Biochemist: The target is a gamma-glutamylcyclotransferase AIG2-like domain-containing protein from Flavobacteriia: MEHLFVYGTLIPGQENDFVLKNIPGNWQKATTKGFFDAKGWHKTQGFPAVILDKNGETIHGYLFSSNEISKHWKKIDDFETIIYQRVLTTVFLENKTEILAYIYELNSSLAHGIQLQK

The starting nanobody, numbered sequentially along its chain, is: EVQLVESGGGLVQPGGSLTLSCAASGFSIKYLNVAWYRQAPGKKRELVAGITYRGSTKYMDSVKGRFTISRDNAKNSVYLQMNSLRAEDTAVYYCATGPPHFASWGSGEGSGVLWGQGTLVTVSS

Predicted structure:
Amino acid sequence: MEHLFVYGTLIPGQENDFVLKNIPGNWQKATTKGFFDAKGWHKTQGFPAVILDKNGETIHGYLFSSNEISKHWKKIDDFETIIYQRVLTTVFLENKTEILAYIYELNSSLAHGIQLQK
Amino acid sequence: EVQLVESGGGLVQPGGSLTLSCAASGFSIKYLNVAWYRQAPGKKRELVAGITYRGSTKYMDSVKGRFTISRDNAKNSVYLQMNSLRAEDTAVYYCATGPPHFASWGSGEGSGVLWGQGTLVTVSS
């Protein structure tokens, strides 16, 4: 059983829900800690940007739990591209249970190193 | 090494044509939205054309019918075909990427996360 925390368009009914749609599993509300839109990119550039931080703000999202998701990590990683990185973090369920889940966090080193203007 | 490289710029007469290329290395553009921006001297960078990873396109009004954006994922590249060029098209042209779930194309300040170094297009008699 592996877990993926989603906070953007992979959520059922959102723009890119086709990525997870055919993977058997369960969805439930969850939160994690970090900075949503820490670079202002969601407001100015229209894409979700989370940087994890245990002392950060509450990030609202959903936990996808599946016994079959491990067969699909390459597909999901390819879809998220190099813009995000898949890492483990603590996720909090509505009943206050803590669980380790994967999340696609913004790859901030890439974003810092590539946006050069001359 | 992760980079975007623009090429195909140059000097061209009004009414002429150029094809710009944006080649990605160190990563795949398969699930990335890619856009061309331009910046003329003393002006803000503006969105010229964009193409989503699914192939949908958007153009600024002043280039509609003259410019065509396309992608070739097998070559890991995006192209801008520029026809009927005008003096006001003179600028440095940049390609940039956005994430796969980017829902709309932003203003000239842009949706890009990864940027190339630019290629100069000069339209002059």
């Amino acid at each position: 059983m592996e877990h993926l925390f989603v906070y953007g368009t992979l959520i059922p009914g959102q723009e890119n829900d086709f990525v997870l749609k055919n993977i058997p599993g369960n969805w439930q509300k969850a939160t994690t800690k970090g900075f949503f839109d820490a670079k202002g990119w969601h407001k100015t550039q229209g894409f979700p940007a989370v940087i994890l931080d245990k002392n950060g703000e509450t990030i609202h999202g959903y936990l996808f739990s599946s016994n079959e998701i491990s067969k699909h990590w390459k597909k999901i990683d390819d879809f998220e591209t190099i813009i995000y990185q898949r890492v483990l973090t603590t996720v909090f369920l509505e009943n206050k249970t803590e669980i380790l889940a994967y999340i696609y966090e913004l790859n901030s080193s890439l974003a810092h190193g590539i946006q050069l203007q001359k | 090494e992760v980079q975007l490289v623009e090429s195909g710029g140059g000097l061209v007469q009004p009414g002429g044509s150029l094809t710009l290329s944006c080649a990605a290395s160190g990563f795949s553009i398969k699930y990335l939205n890619v856009a061309w921006y331009r910046q003329a001297p003393g002006k803000k960078r503006e969105l010229v054309a964009g193409i989503t990873y699914r192939g949908s396109t958007k153009y600024m009004d002043s280039v509609k019918g003259r410019f065509t954006i396309s992608r070739d994922n097998a070559k890991n590249s995006v192209y801008l075909q520029m026809n009927s060029l005008r003096a006001e098209d003179t600028a440095v042209y940049y390609c940039a990427t956005g994430p796969p779930h980017f829902a709309s194309w932003g203003s000239g300040e842009g949706s890009g996360v990864l940027w190339g170094q630019g290629t100069l297009v000069t339209v002059s008699s």

Structural biologist: All structures and outcomes here come from computational predictions, not from measurements of binding.

Biochemist: What happens with L32K in CDR1 and S111I in CDR3? L32 rests against target T81 and I83, while S111 grazes target Q45.

Structural biologist: The pair is predicted to be strongly deleterious, and no reliable binding pose emerges. Placing a charge beside the target's nonpolar I83 may be costly, but either mutation could be responsible.

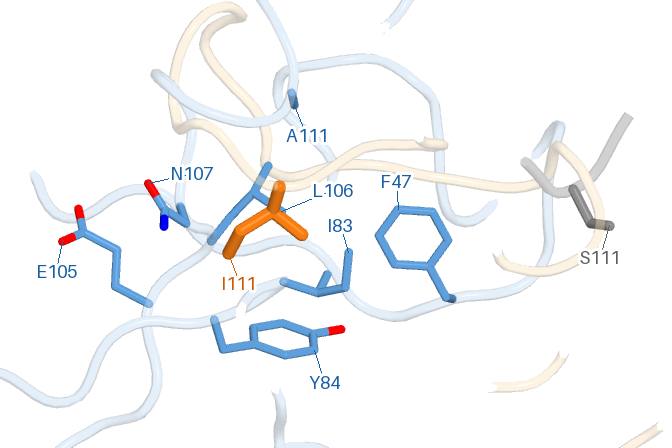
S111I, with the variant laid onto the earlier pose, shows the old side chain in gray, the new in orange, and target residues including F47, I83 and Y84 in blue. The close-ups each come from a single predicted structure, whose polar contacts are dashed; some don't hold up in repeat predictions, and the text doesn't count them.

Biochemist: And P99F with P100Y in CDR3? P99 contacts target F47 and Y84, and P100 meets target F79.

Structural biologist: This variant is predicted to be damaging and cannot be placed with confidence. Prolines are compact and restrict the backbone, so two aromatic replacements may crowd the site or reshape the loop.

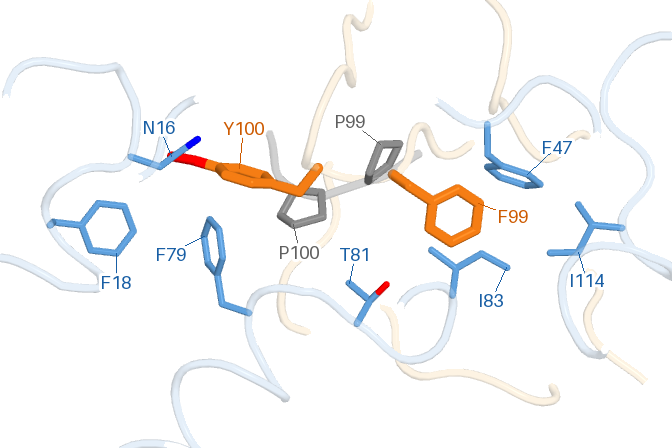
P99F and P100Y are shown with target residues including F47, F79 and I83.

Biochemist: What about R54S in CDR2 with G110Y in CDR3? R54 brushes target E15, N16 and F18, and G110 just reaches target T44.

Structural biologist: Together they are predicted to be deleterious, leaving the pose uncertain. Losing a positive charge near target E15 could matter, as could losing glycine's flexibility.

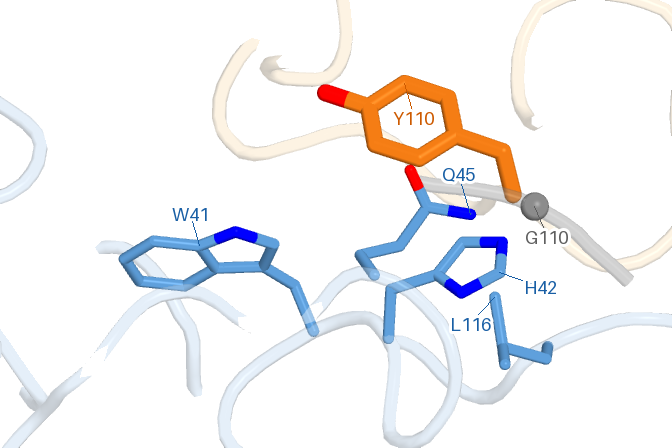
G110Y is shown with target W41, H42, Q45 and L116.

Biochemist: How do H101R and S104N fare in CDR3? H101 lies against target T9, P48 and Y84, whereas S104 has no consistent partner.

Structural biologist: The combination is predicted to be damaging, so the starting design remains the baseline. There is no dependable pose to inspect, though arginine may be too long for the histidine's space.

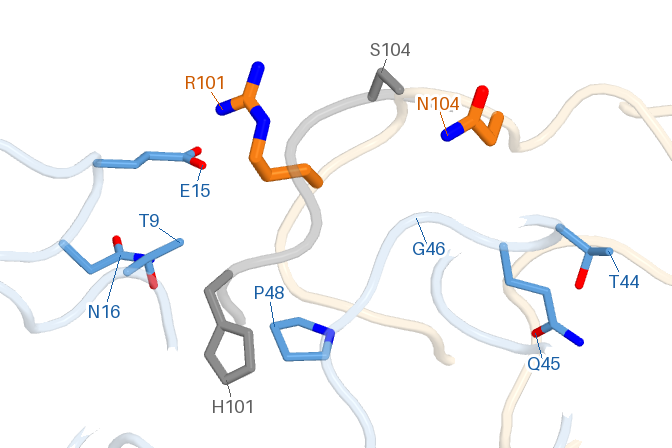
H101R and S104N, laid onto the earlier pose, appear with target residues including T9, Q45 and P48.

Biochemist: F102 in CDR3 leans on target G46 and F47. What does F102A do?

Structural biologist: It is predicted to be beneficial and becomes the baseline. Alanine only skims target E15, Q45, G46 and F47, so its contacts do not explain the gain. Perhaps removing the ring lets the loop settle more comfortably.

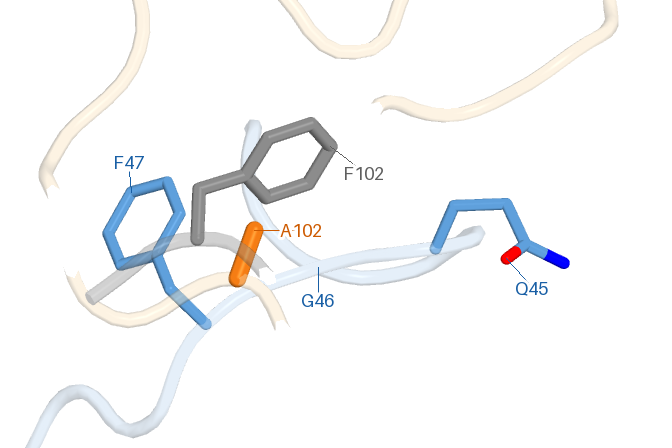
F102A is shown beside target Q45, G46 and F47.

Biochemist: Its neighbor A103 lightly touches target E15. What about A103R?

Structural biologist: On this baseline it is predicted to be deleterious and is dropped. Arginine packs against target E15, and the binder's prolines gain contacts, P99 with target Q45 and P100 with target I83 and Y84. However, P99 leaves I83, and hydrogen bonds disappear between binder R54 and the target's E15 backbone, and between the P100 backbone and target N16. That rearrangement may cost more than it gains.

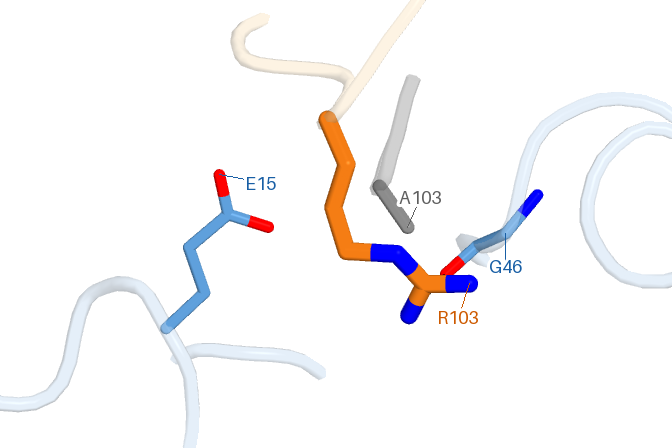
A103R appears with target E15 and G46.

Biochemist: And G98S with S104K? In CDR3, G98 grazes target I83, and S104 now grazes target Q45.

Structural biologist: This pair is predicted to be advantageous, and both join F102A in the baseline. Each new residue keeps the same faint contact, which leaves the cause unclear and neither mutation individually credited.

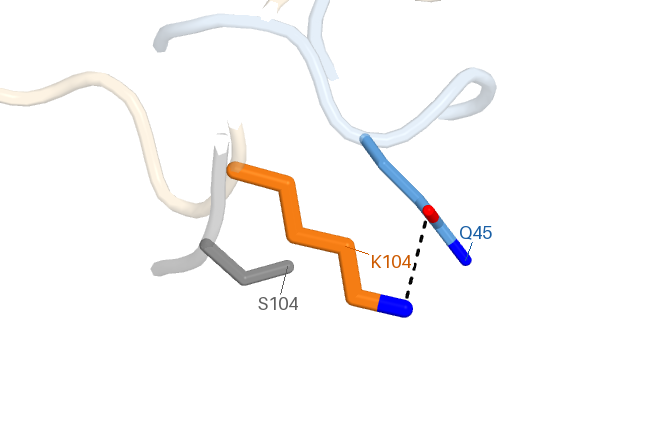
S104K is shown near target Q45.

Biochemist: What about Y53S with A103H? Y53 in CDR2 hydrogen-bonds to target N16 and packs against target F79, while A103 shares a backbone hydrogen bond with target G46.

Structural biologist: The variant is predicted to be severely damaging. Histidine touches and hydrogen-bonds to target E15, but serine finds no lasting partner. Binder L32 also loses target I83, binder H101 loses its packing against target T9, and binder R54 loses a hydrogen bond to E15's backbone. Removing the tyrosine plausibly loosens the interface, although its effect is not isolated.

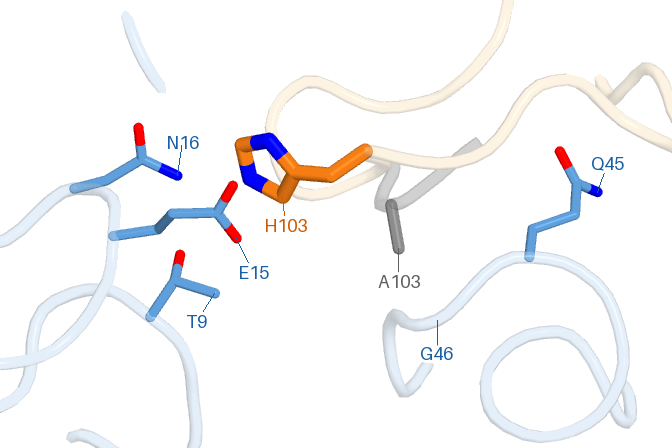
A103H is shown with target T9, E15, N16, Q45 and G46.

Biochemist: Y31 in CDR1 sits against target D78 and F79. How does Y31V compare?

Structural biologist: That mutation alone is predicted to be strongly deleterious, with no trustworthy pose. Valine probably cannot cover the surface that the tyrosine ring reaches.

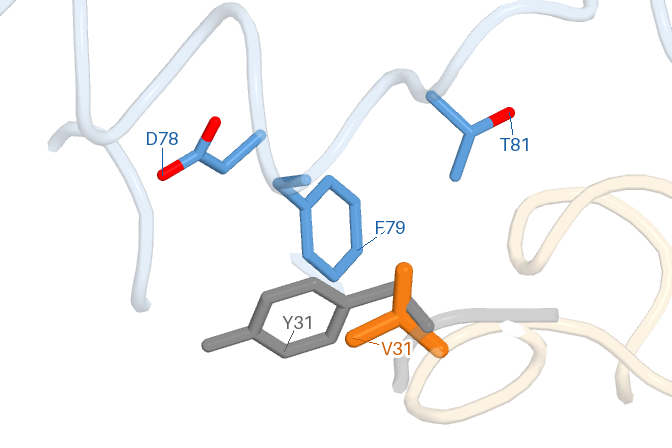
Y31V appears with target D78, F79 and T81.

Biochemist: What of F27Y with S111P? F27 in CDR1 contacts target I82, and S111 now makes no regular contact.

Structural biologist: The effect is predicted to be neutral, so the baseline stands. Tyrosine keeps the I82 contact, suggesting either ring serves. Proline brushes target Q45 and F47, and binder R54 loses its hydrogen bond to the target's E15 backbone.

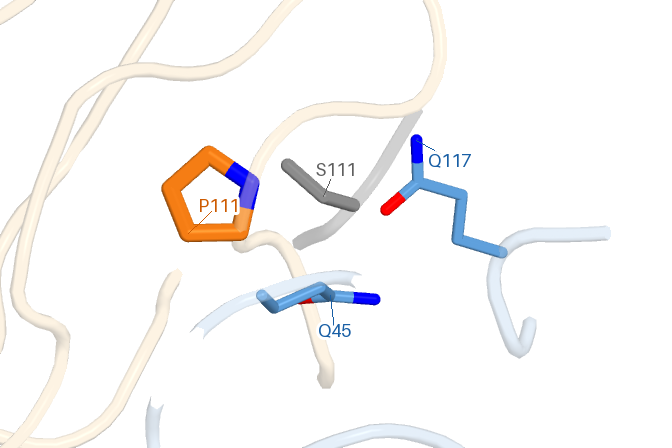
S111P is shown near target Q45 and Q117, with the old binder laid onto the new pose.

Biochemist: And H101Q? The histidine now hydrogen-bonds to target T9 and E80 and nestles against target T9, L10, P48 and Y84.

Structural biologist: It is predicted to be highly damaging. Glutamine retains the E80 bond and much of the packing, but loses the T9 bond and the L10 contact. Histidine's flat ring, with its two nitrogens, seems to fit this partly polar site in a way that a flexible amide cannot.

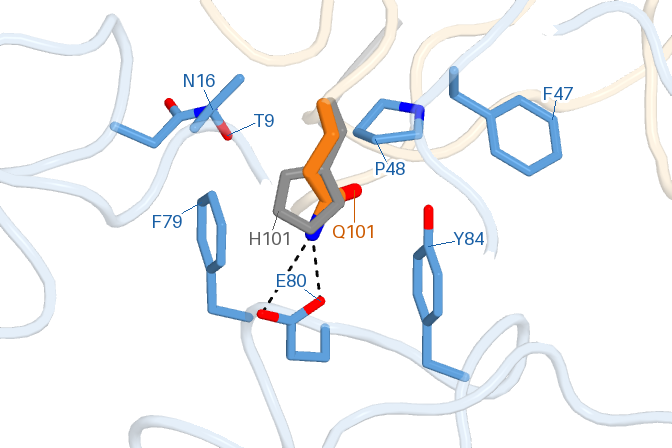
H101Q is shown among target residues including T9, P48, E80 and Y84.

Biochemist: Binder P99 lies against target F47, I83 and Y84. What happens with P99W?

Structural biologist: Tryptophan here is predicted to be strongly deleterious, and the binder's placement becomes uncertain. The patch is hydrophobic, but probably suits proline's small size or fixed backbone bend.

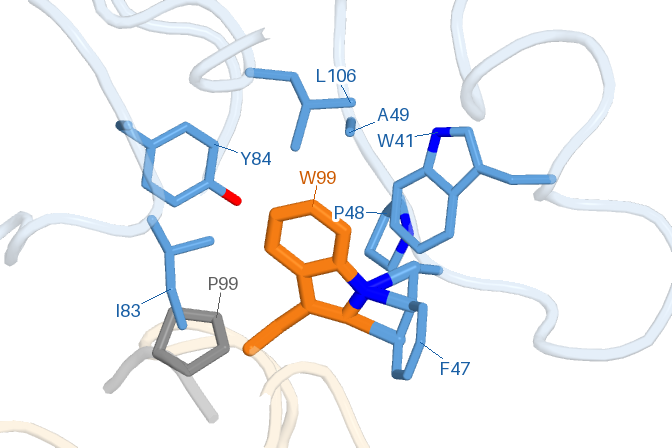
P99W appears with target residues including W41, F47, I83 and Y84.

Biochemist: What about Y31L, replacing the ring that meets target D78 and F79?

Structural biologist: Like valine, leucine is predicted to be severely damaging and yields no convincing pose. Hydrophobicity alone therefore seems insufficient. The aromatic face, the hydroxyl or both may matter.

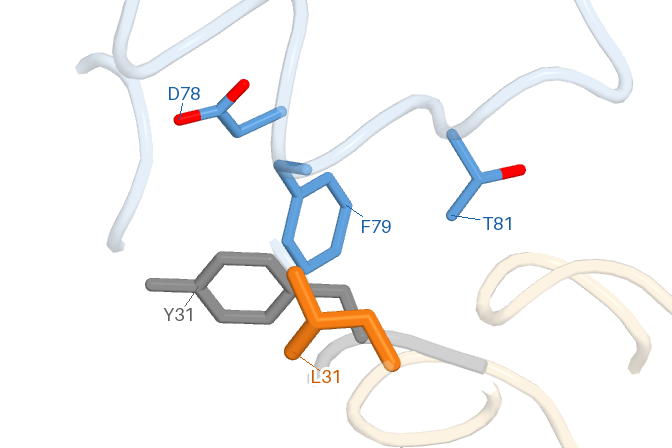
Y31L is shown with target D78, F79 and T81.

Biochemist: How about Y53R with V113T? Y53 engages target N16 and F79, while V113 in CDR3 sits against target W41, F47 and I83.

Structural biologist: These are predicted to be strongly deleterious together, again without a reliable pose. Arginine removes an aromatic ring, and threonine brings a hydroxyl into a nonpolar patch. Either could account for the loss.

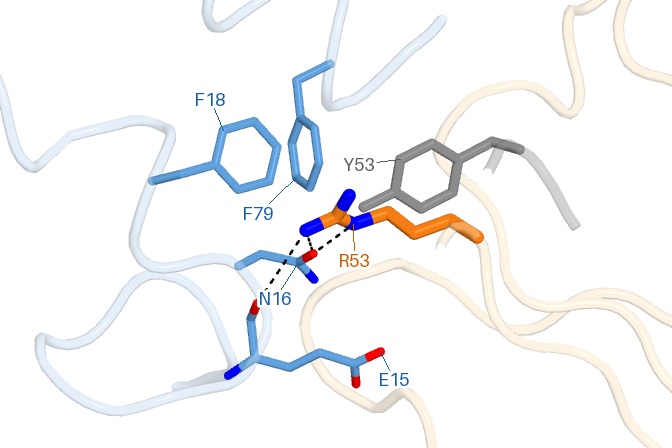
Y53R appears with target E15, N16, F18 and F79.

Biochemist: And A103R with S111Y? A103 has its backbone bond to target G46, and S111 has no steady partner.

Structural biologist: The pair is predicted to be beneficial, and both enter the baseline. Arginine packs against target E15 and forms a salt bridge with it, hydrogen-bonds to target Q14, and bonds backbone to backbone with target Q45. Tyrosine also rests on Q45, while binder H101 trades target P48 for F79. Since A103R alone is unfavorable on the earlier baseline, its value may depend on binder S98, K104 or Y111, or the tyrosine may supply the gain.

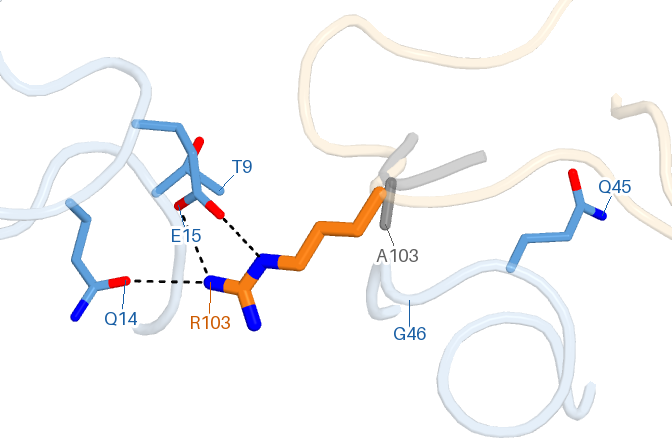
A103R is shown with target T9, Q14, E15, Q45 and G46.

Biochemist: S107 in CDR3 has no persistent target contact. What does S107D do?

Structural biologist: It is predicted to be neutral and is not kept. Aspartate finds no partner either, which probably explains the indifference.

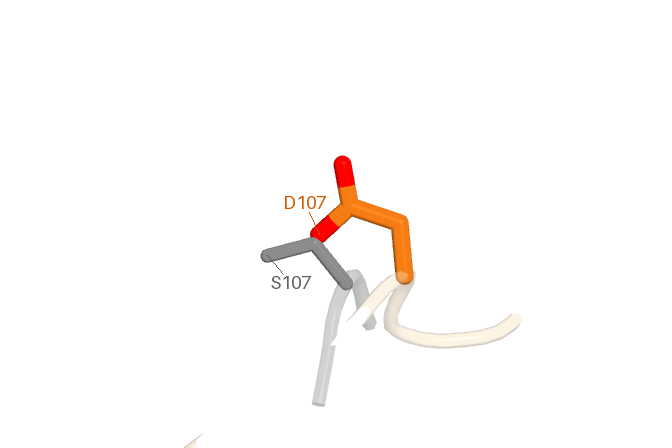
S107D is shown with no target residue close enough to draw.

Biochemist: What about R103K with Y111F? R103 engages target Q14, E15 and Q45, and Y111 lies against Q45.

Structural biologist: The swaps are predicted to be tolerated, with no real change, so the baseline stays. Lysine keeps the salt bridge and backbone bond, loses the Q14 bond and packs against target G46. Phenylalanine only skims target Q45 and Q117. Preserving the positive charge may be enough here.

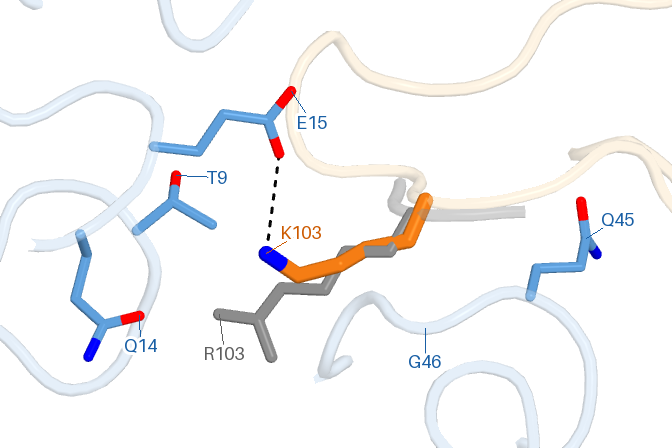
R103K appears with target T9, Q14, E15, Q45 and G46.

Biochemist: Which design ranks highest overall?

Structural biologist: The one carrying G98S, F102A, A103R, S104K and S111Y. It is predicted to be far better than the start, although its modelled interface is only moderately confident. Its sequence is: EVQLVESGGGLVQPGGSLTLSCAASGFSIKYLNVAWYRQAPGKKRELVAGITYRGSTKYMDSVKGRFTISRDNAKNSVYLQMNSLRAEDTAVYYCATSPPHARKWGSGEGYGVLWGQGTLVTVSS

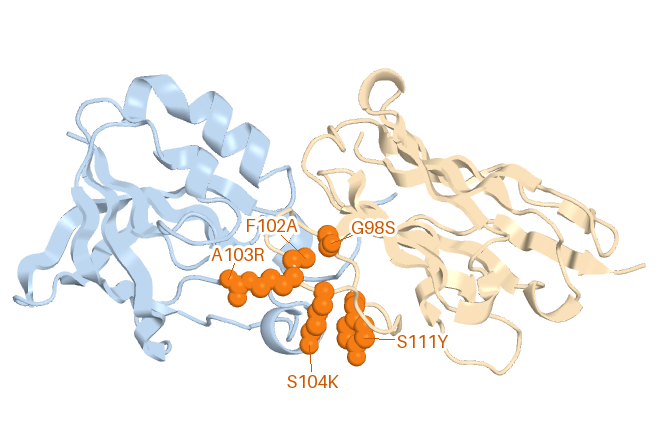
The whole final complex shows the target in pale blue and the binder in pale orange, with side chains that differ from the start as orange spheres.

Biochemist: What does this target want from a binder?

Structural biologist: The predictions favor compact nonpolar residues, binder P99, P100 and V113, on the target surface formed by W41, F47, F79, I83 and Y84, with binder F27 and L32 covering target T81 to I83. Single mutations make the clearest case for keeping the binder's aromatic Y31, its rigid P99, and H101 with its hydrogen bonds to target T9 and E80. Binder Y53, spanning target N16 and F79, also looks valuable, though it changes only in paired mutations, as do L32, P100 and V113.

Further along CDR3, the predictions prefer alanine to phenylalanine at 102. In the final loop they accommodate a positive residue at 103 facing target E15 and an aromatic one at 111 near target Q45. They argue against bulky rings at 99, aliphatic replacements at 31 and glutamine at 101, and, less certainly, against charged or polar side chains at 32 and 113.